Substitutions in an antibody Fv modelled against an AsnC/Lrp ligand binding domain

The target is a bacterial transcription regulator protein containing an AsnC/Lrp ligand binding domain. Its site spans two helical segments and the neighbouring loops and strands, where basic side chains lie beside hydrophobic ones. All structures and binding outcomes described here are computed, and none has been checked by experiment.

Target sequence: MVAAYVLIETVPGKNVKNVRGDILRIKGVKSAEYVTGPYDVVARIEAKDMTDITQIVAIKIQSIKGIAKTITLVVLT

Starting Fv: VH: EVQLQQSGPELVKPGASVKISCKASGYISTNYFMNWVKQSHGKSLEWIGDIFWEQGVPSYNQKFKARATLTVDKSSSTAYMELRSLTSEDSAVYYCVKDNDGSYVYSSLEVWGTGTTVTVSS VL: DIVMTQSPASLAVSLGQRATISCRASKSVTILGINFLHWYQQKPGQPPKLLIYLASKLESGVPVRFSGSGSGTDFTLNIHPVEEEDVATYYCQHDIQLPYTFGSGTKLEIK

Numbering is sequential along each chain. Antibody residues are marked VH or VL, and unmarked residues belong to the target. In the starting model, VH Asp50, VH Asp99 and VH Glu54 form salt bridges with Arg25, Lys27 and Lys30, respectively. VH Tyr104 lies against Lys27, Gly28, Ala47, Asp52 and Ile56, while CDR-L1 covers Ile59. Each mutant is made from and compared with the template, the best design so far.

The first mutant, VH N31D with VH E54Y, is predicted to bind better and becomes the template. VH Asn31 rested on Lys27, whereas the aspartate only grazes Lys27 and Gly28. The tyrosine gives up the Lys30 salt bridge and finds no stable partner. Neither change obviously accounts for the gain, although VH Tyr104 acquires a hydrogen bond to the Lys48 backbone.

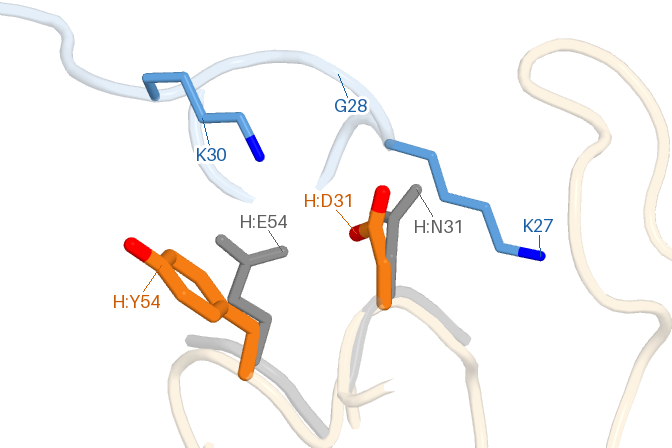
VH N31D and E54Y near Lys27, Gly28 and Lys30, with old side chains in gray, new ones in orange and target residues in blue. Throughout, dashed lines are the polar contacts of just the one model drawn; the discussion ignores those that don't recur across predictions.

Combining VH F52K with VH V105I leaves predicted binding about the same, and the template stays. In CDR-H2, phenylalanine packing on Arg25, Ile26 and Lys27 gives way to a lysine that still touches Arg25 and donates hydrogen bonds to the backbone of Leu24, Ile26 and Val29. The isoleucine keeps the valine's contacts with Gln55 and Lys60 and adds a backbone hydrogen bond to Lys60. Packing lost by VH Val57 and VL Leu32 may offset these additions.

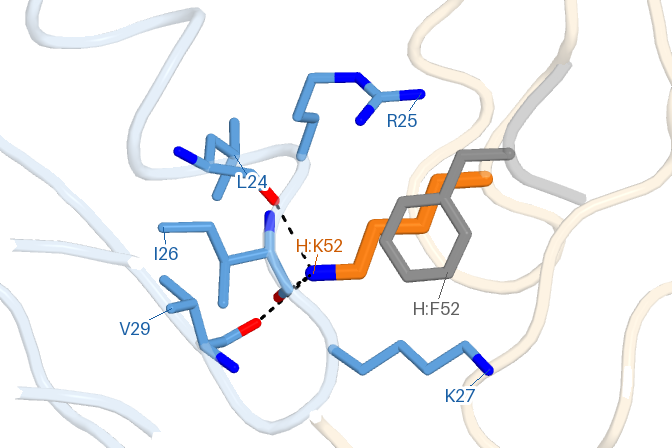
VH F52K beside Leu24, Arg25, Ile26, Lys27 and Val29.

A mutant carrying VH F33E, VH S59W, VL L32W and VL I34T is predicted to bind much worse. It cannot be placed reliably on the target, so only the old contacts are informative. VH Phe33 lay against Arg25 and Lys27, VH Ser59 hydrogen-bonded to Arg25, and VL Leu32 covered Ile59, with VL Ile34 at the fringe. The bulky tryptophans may not fit these spaces.

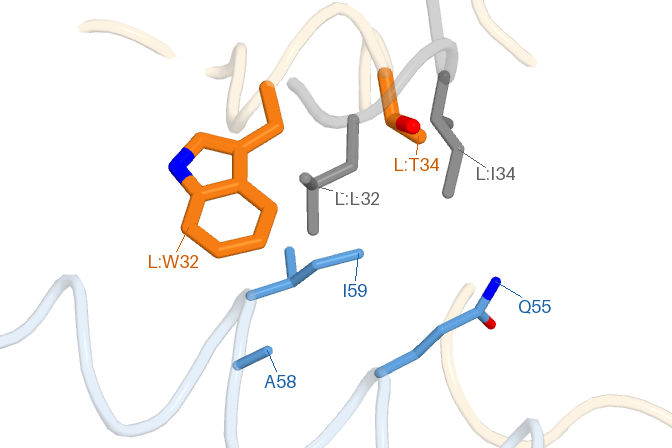
VL L32W and I34T with Gln55, Ala58 and Ile59.

With VH P58I and VL F36Y, the Fv is predicted to bind worse. The proline's marginal contact with Arg25 disappears, and the tyrosine skims Ile59 just as the phenylalanine did. These small differences, along with new contacts by VH Gln55 and VH Val57, do not explain the decline.

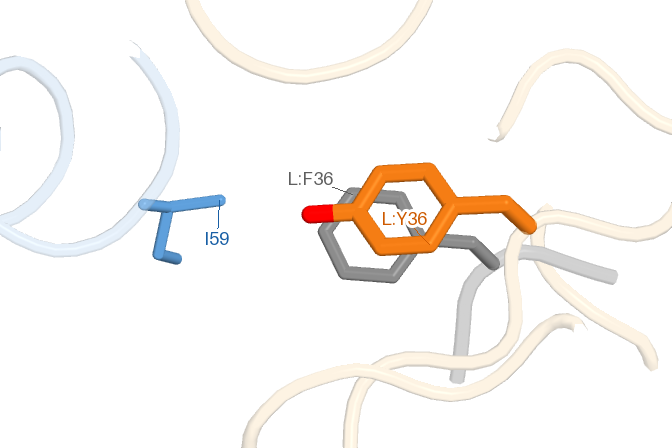
VL F36Y next to Ile59.

VH F33Y together with VL L98D is also predicted to bind worse. The tyrosine retains packing on Arg25 and Lys27 and hydrogen-bonds to their backbone, but VH Ser59 loses its hydrogen bond to Arg25. The aspartate, like the leucine before it, hardly reaches Arg25, so its charge may be carried into the interface without a salt bridge to compensate.

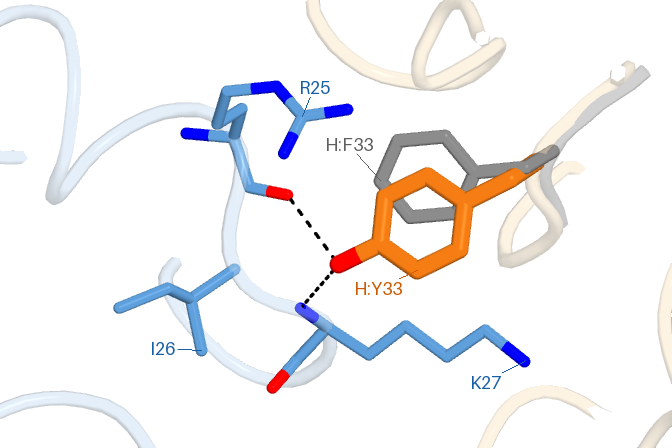
VH F33Y against Arg25, Ile26 and Lys27.

Introducing VH V57E, VH G102Y, VH Y104K and VL I31Y gives a mutant predicted to bind far worse, with no dependable binding mode. In the template, VH Val57 contacts Arg25, VH Gly102 brushes Lys48 and VL Ile31 contacts Ile59. Replacing the broadly packed ring of VH Tyr104 with a positive charge near Lys27 and Lys48 is a plausible cause, but the four effects cannot be separated.

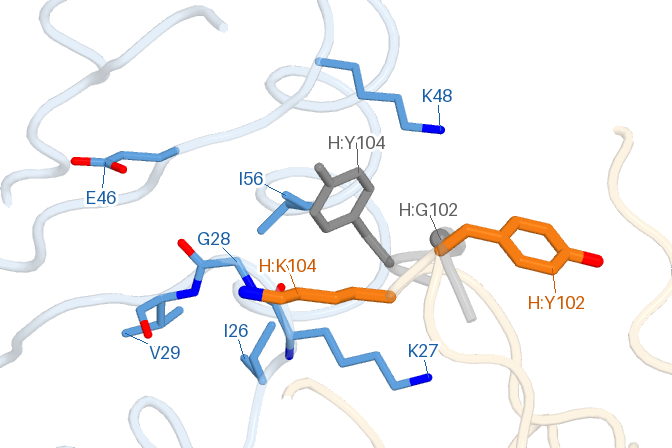
VH Y104K and G102Y laid onto the template's pose, with target residues including Lys27, Glu46, Lys48 and Ile56.

The pair VH D31N and VH D99I is predicted to bind much worse, and its position on the target is uncertain. VH Asp31 made only glancing contacts, whereas VH Asp99 formed the salt bridge with Lys27. Isoleucine cannot balance that charge, and the mutant as a whole removes two acidic groups from the lysine's surroundings.

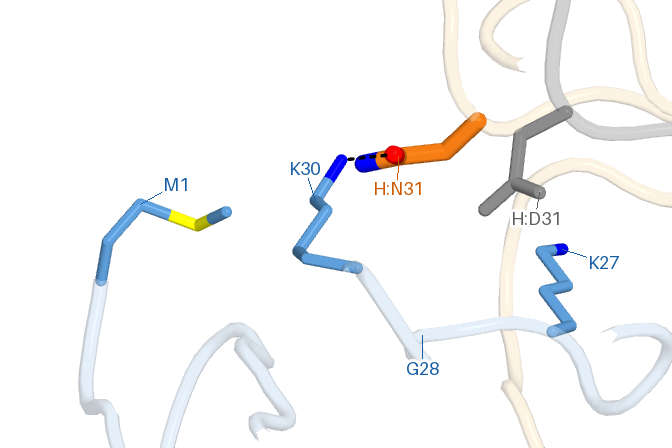
VH D31N near Met1, Lys27, Gly28 and Lys30.

VH S59R plus VH S103E likewise yields an Fv predicted to bind far worse, again without a trustworthy model of the complex. The first serine hydrogen-bonded to Arg25, where an arginine would bring like charges together. The second lay just within reach of Lys27 in CDR-H3, and glutamate there may be too large or be repelled by Glu46.

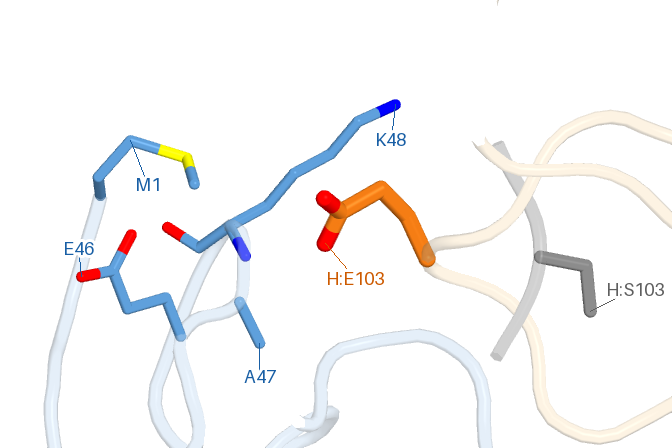
VH S103E laid onto the template's pose, near Met1, Glu46, Ala47 and Lys48.

The mutant with VH G102R, VH Y104N, VH V105T and VL F36N is predicted to bind much worse. No well-defined complex emerges. Smaller or more polar side chains replace the tyrosine that reached Ile56, the valine against Gln55 and Lys60, and the phenylalanine at the edge of Ile59. This probably strips away nonpolar cover, while the arginine adds positive charge near Lys48.

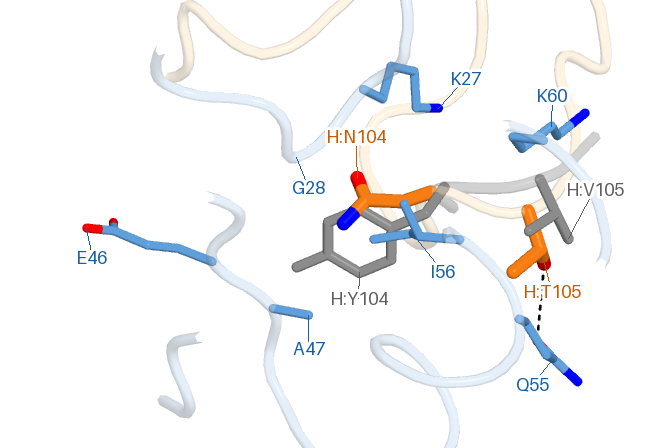
VH Y104N and V105T with target residues including Lys27, Gln55, Ile56 and Lys60.

When VH Y32M accompanies VH D50N, the Fv is predicted to bind worse. Neither new residue holds a lasting contact. The tyrosine had only grazed Lys27, but the aspartate had a salt bridge with Arg25, and VH Phe52 also comes away from Lys27. Since asparagine keeps the shape of aspartate without its charge, the lost ion pair is the likelier cause.

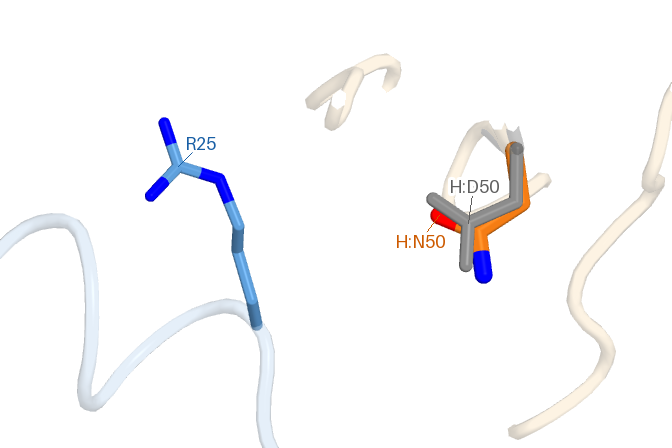
VH D50N opposite Arg25.

VH S103G with VH V105I is predicted to bind better, and both substitutions pass into the template. The contacts hardly change: glycine skims Lys27 as serine did, and isoleucine rests on Gln55 and Lys60 as valine did. Glycine may relax the CDR-H3 backbone, and the extra carbon may fill space against the helix. V105I also featured in the earlier neutral mutant, so it cannot be credited alone.

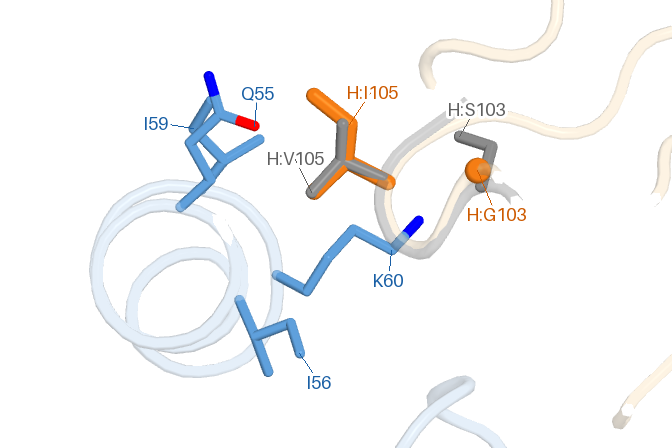
VH V105I and S103G, shown with Gln55, Ile56, Ile59 and Lys60.

The combination of VH F33L, VH F52K, VH Y54E and VH Q55H is predicted to bind better and becomes the template. The leucine loosens contact with Arg25 and Lys27. The lysine again trades aromatic packing for hydrogen bonds to the backbone of Leu24, Ile26 and Val29, and the restored glutamate recovers the Lys30 salt bridge. Where glutamine scarcely reached Leu24, histidine lies against Leu24 and Lys30 and hydrogen-bonds to the Lys30 backbone. VH Val57 also gains Gly21 and Leu24. Because F52K brought no net gain in its earlier pairing, the benefit probably depends on these neighbours.

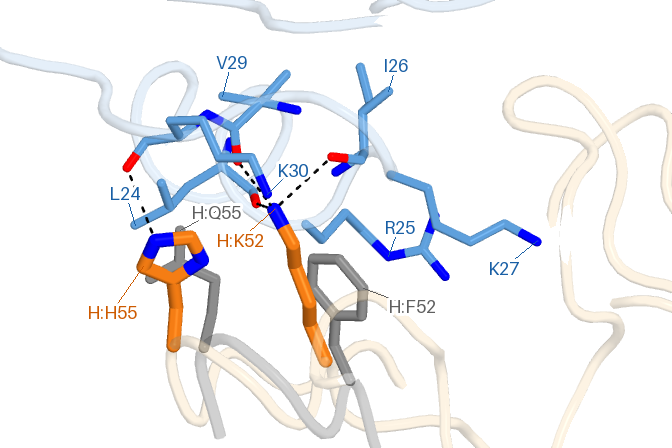
VH F52K and Q55H along Leu24, Arg25, Ile26, Lys27, Val29 and Lys30.

Adding VH Y32N, VH G103N, VL L32N and VL L98M produces a mutant predicted to bind worse. VH Asn103 preserves the glycine's backbone hydrogen bond to Lys27, and VL Met98 improves contact with Arg25. However, VH Asn32 drops a marginal contact with Lys27, and the polar VL Asn32 no longer covers Ile59. The Lys30 salt bridge and the contact of VH Ile105 with Ile56 also disappear, and these losses seem to outweigh the gains.

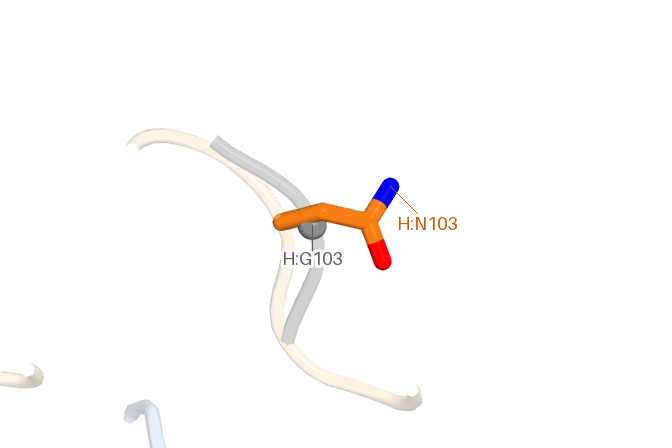
VH G103N, with no target residue close enough to be drawn.

VH D50Y paired with VH I105V is predicted to bind worse. The valine keeps the isoleucine's contacts with Gln55, Ile56 and Lys60 and adds a backbone hydrogen bond to Lys60. The tyrosine, by contrast, replaces the Arg25 salt bridge with a faint contact, and VH Ser59 stops packing on that arginine. As with D50N, the result suggests that Arg25 needs an acidic partner.

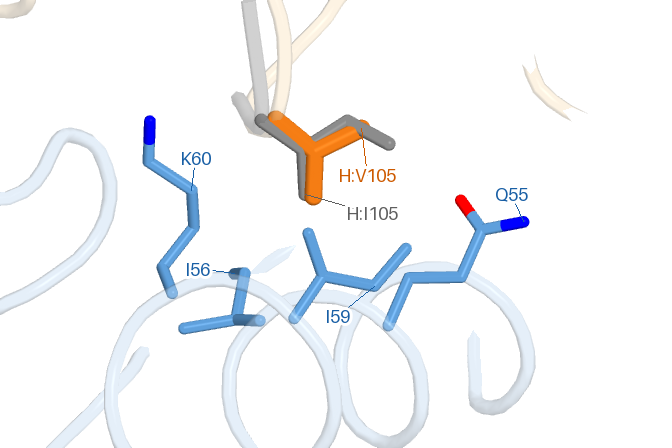
VH I105V against Gln55, Ile56, Ile59 and Lys60.

The Fv bearing VH D31N and VH H55K is predicted to bind worse. The new residues keep their hydrogen bonds to the backbone of Gly28 and Lys30, respectively, but asparagine loses packing on Lys27 and lysine loses it on Leu24 and Lys30. VH Asn100 also gives up a hydrogen bond to Lys27. Both substitutions make the binder more positive, which probably suits this basic surface poorly.

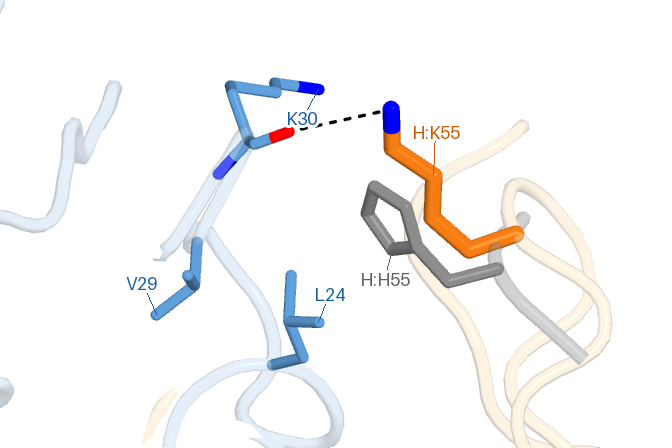
VH H55K near Leu24, Val29 and Lys30.

With VH K52I and VH H55M, the mutant is again predicted to bind worse. Isoleucine touches Arg25 and Lys27 but cannot donate the lysine's hydrogen bonds. Methionine keeps Leu24 and abandons Lys30. VH Asp31 loses its contacts and the Arg25 salt bridge breaks, suggesting that the polar pair helps hold the surrounding loops in place.

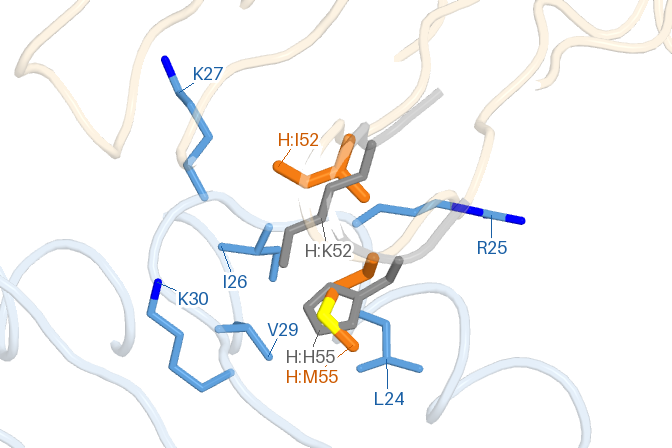
VH K52I and H55M with Leu24, Arg25, Ile26, Lys27, Val29 and Lys30.

VH Y104P with VH I105P is predicted to bind far worse. The first proline retains only Asp52 and Ile56, losing the tyrosine's contacts with Lys27, Gly28, Ala47 and the Lys48 backbone. The second shifts from Ile56 to Ile59 while keeping Gln55 and Lys60. New contacts with Gln55 and Lys60 evidently do not compensate, and adjacent prolines probably also constrain CDR-H3.

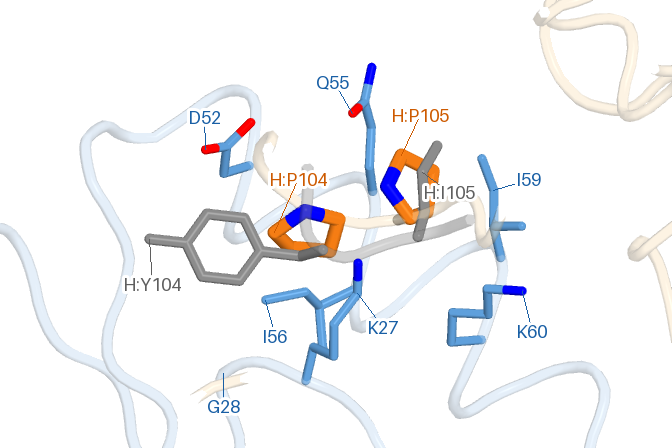
VH Y104P and I105P with target residues including Lys27, Asp52, Ile56 and Lys60.

The best design is the template formed by adding VH F33L, F52K, Y54E and Q55H. It is predicted to bind far better than the starting Fv, with a confidently modelled interface. Its net substitutions are VH N31D, F33L, F52K, Q55H, S103G and V105I, with VH Glu54 restored and VL unchanged.

Final Fv: VH: EVQLQQSGPELVKPGASVKISCKASGYISTDYLMNWVKQSHGKSLEWIGDIKWEHGVPSYNQKFKARATLTVDKSSSTAYMELRSLTSEDSAVYYCVKDNDGGYIYSSLEVWGTGTTVTVSS VL: DIVMTQSPASLAVSLGQRATISCRASKSVTILGINFLHWYQQKPGQPPKLLIYLASKLESGVPVRFSGSGSGTDFTLNIHPVEEEDVATYYCQHDIQLPYTFGSGTKLEIK

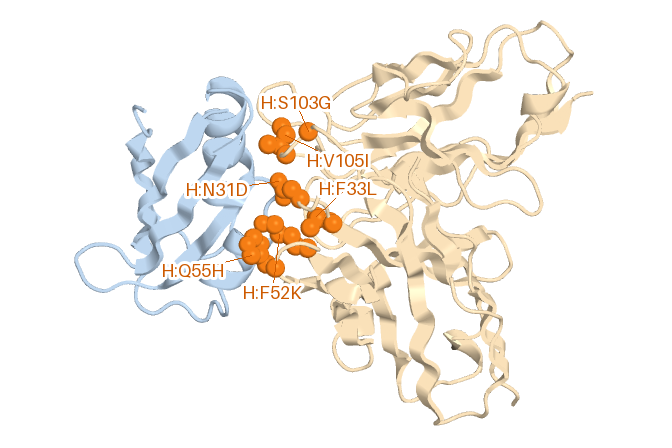
The final complex, with the target in pale blue, the binder in pale orange and side chains that differ from the start as orange spheres.

Since every mutant changes several positions, individual preferences remain inferences. The predictions favor acidic side chains at VH 50 and VH 99 to pair with Arg25 and Lys27, supported by aspartate at VH 31 and a small hydrogen-bonding residue at VH 59. Glutamate at VH 54 pairs with Lys30, although one improved mutant lacks it. They also favor lysine at VH 52 together with histidine at VH 55, which engage the exposed target backbone between Leu24 and Lys30.

In CDR-H3, the favored arrangement is glycine at VH 103, tyrosine at VH 104 reaching from Lys27 to Ile56, and a branched nonpolar residue at VH 105 against Gln55, Ile56 and Lys60. Aliphatic residues at VL 31 and VL 32 cover Ile59. The predictions argue against neutralizing the partners of Arg25 and Lys27, replacing VH Tyr104, putting polar or much bulkier residues over Ile59, and adding positive charge that faces the target's basic side chains.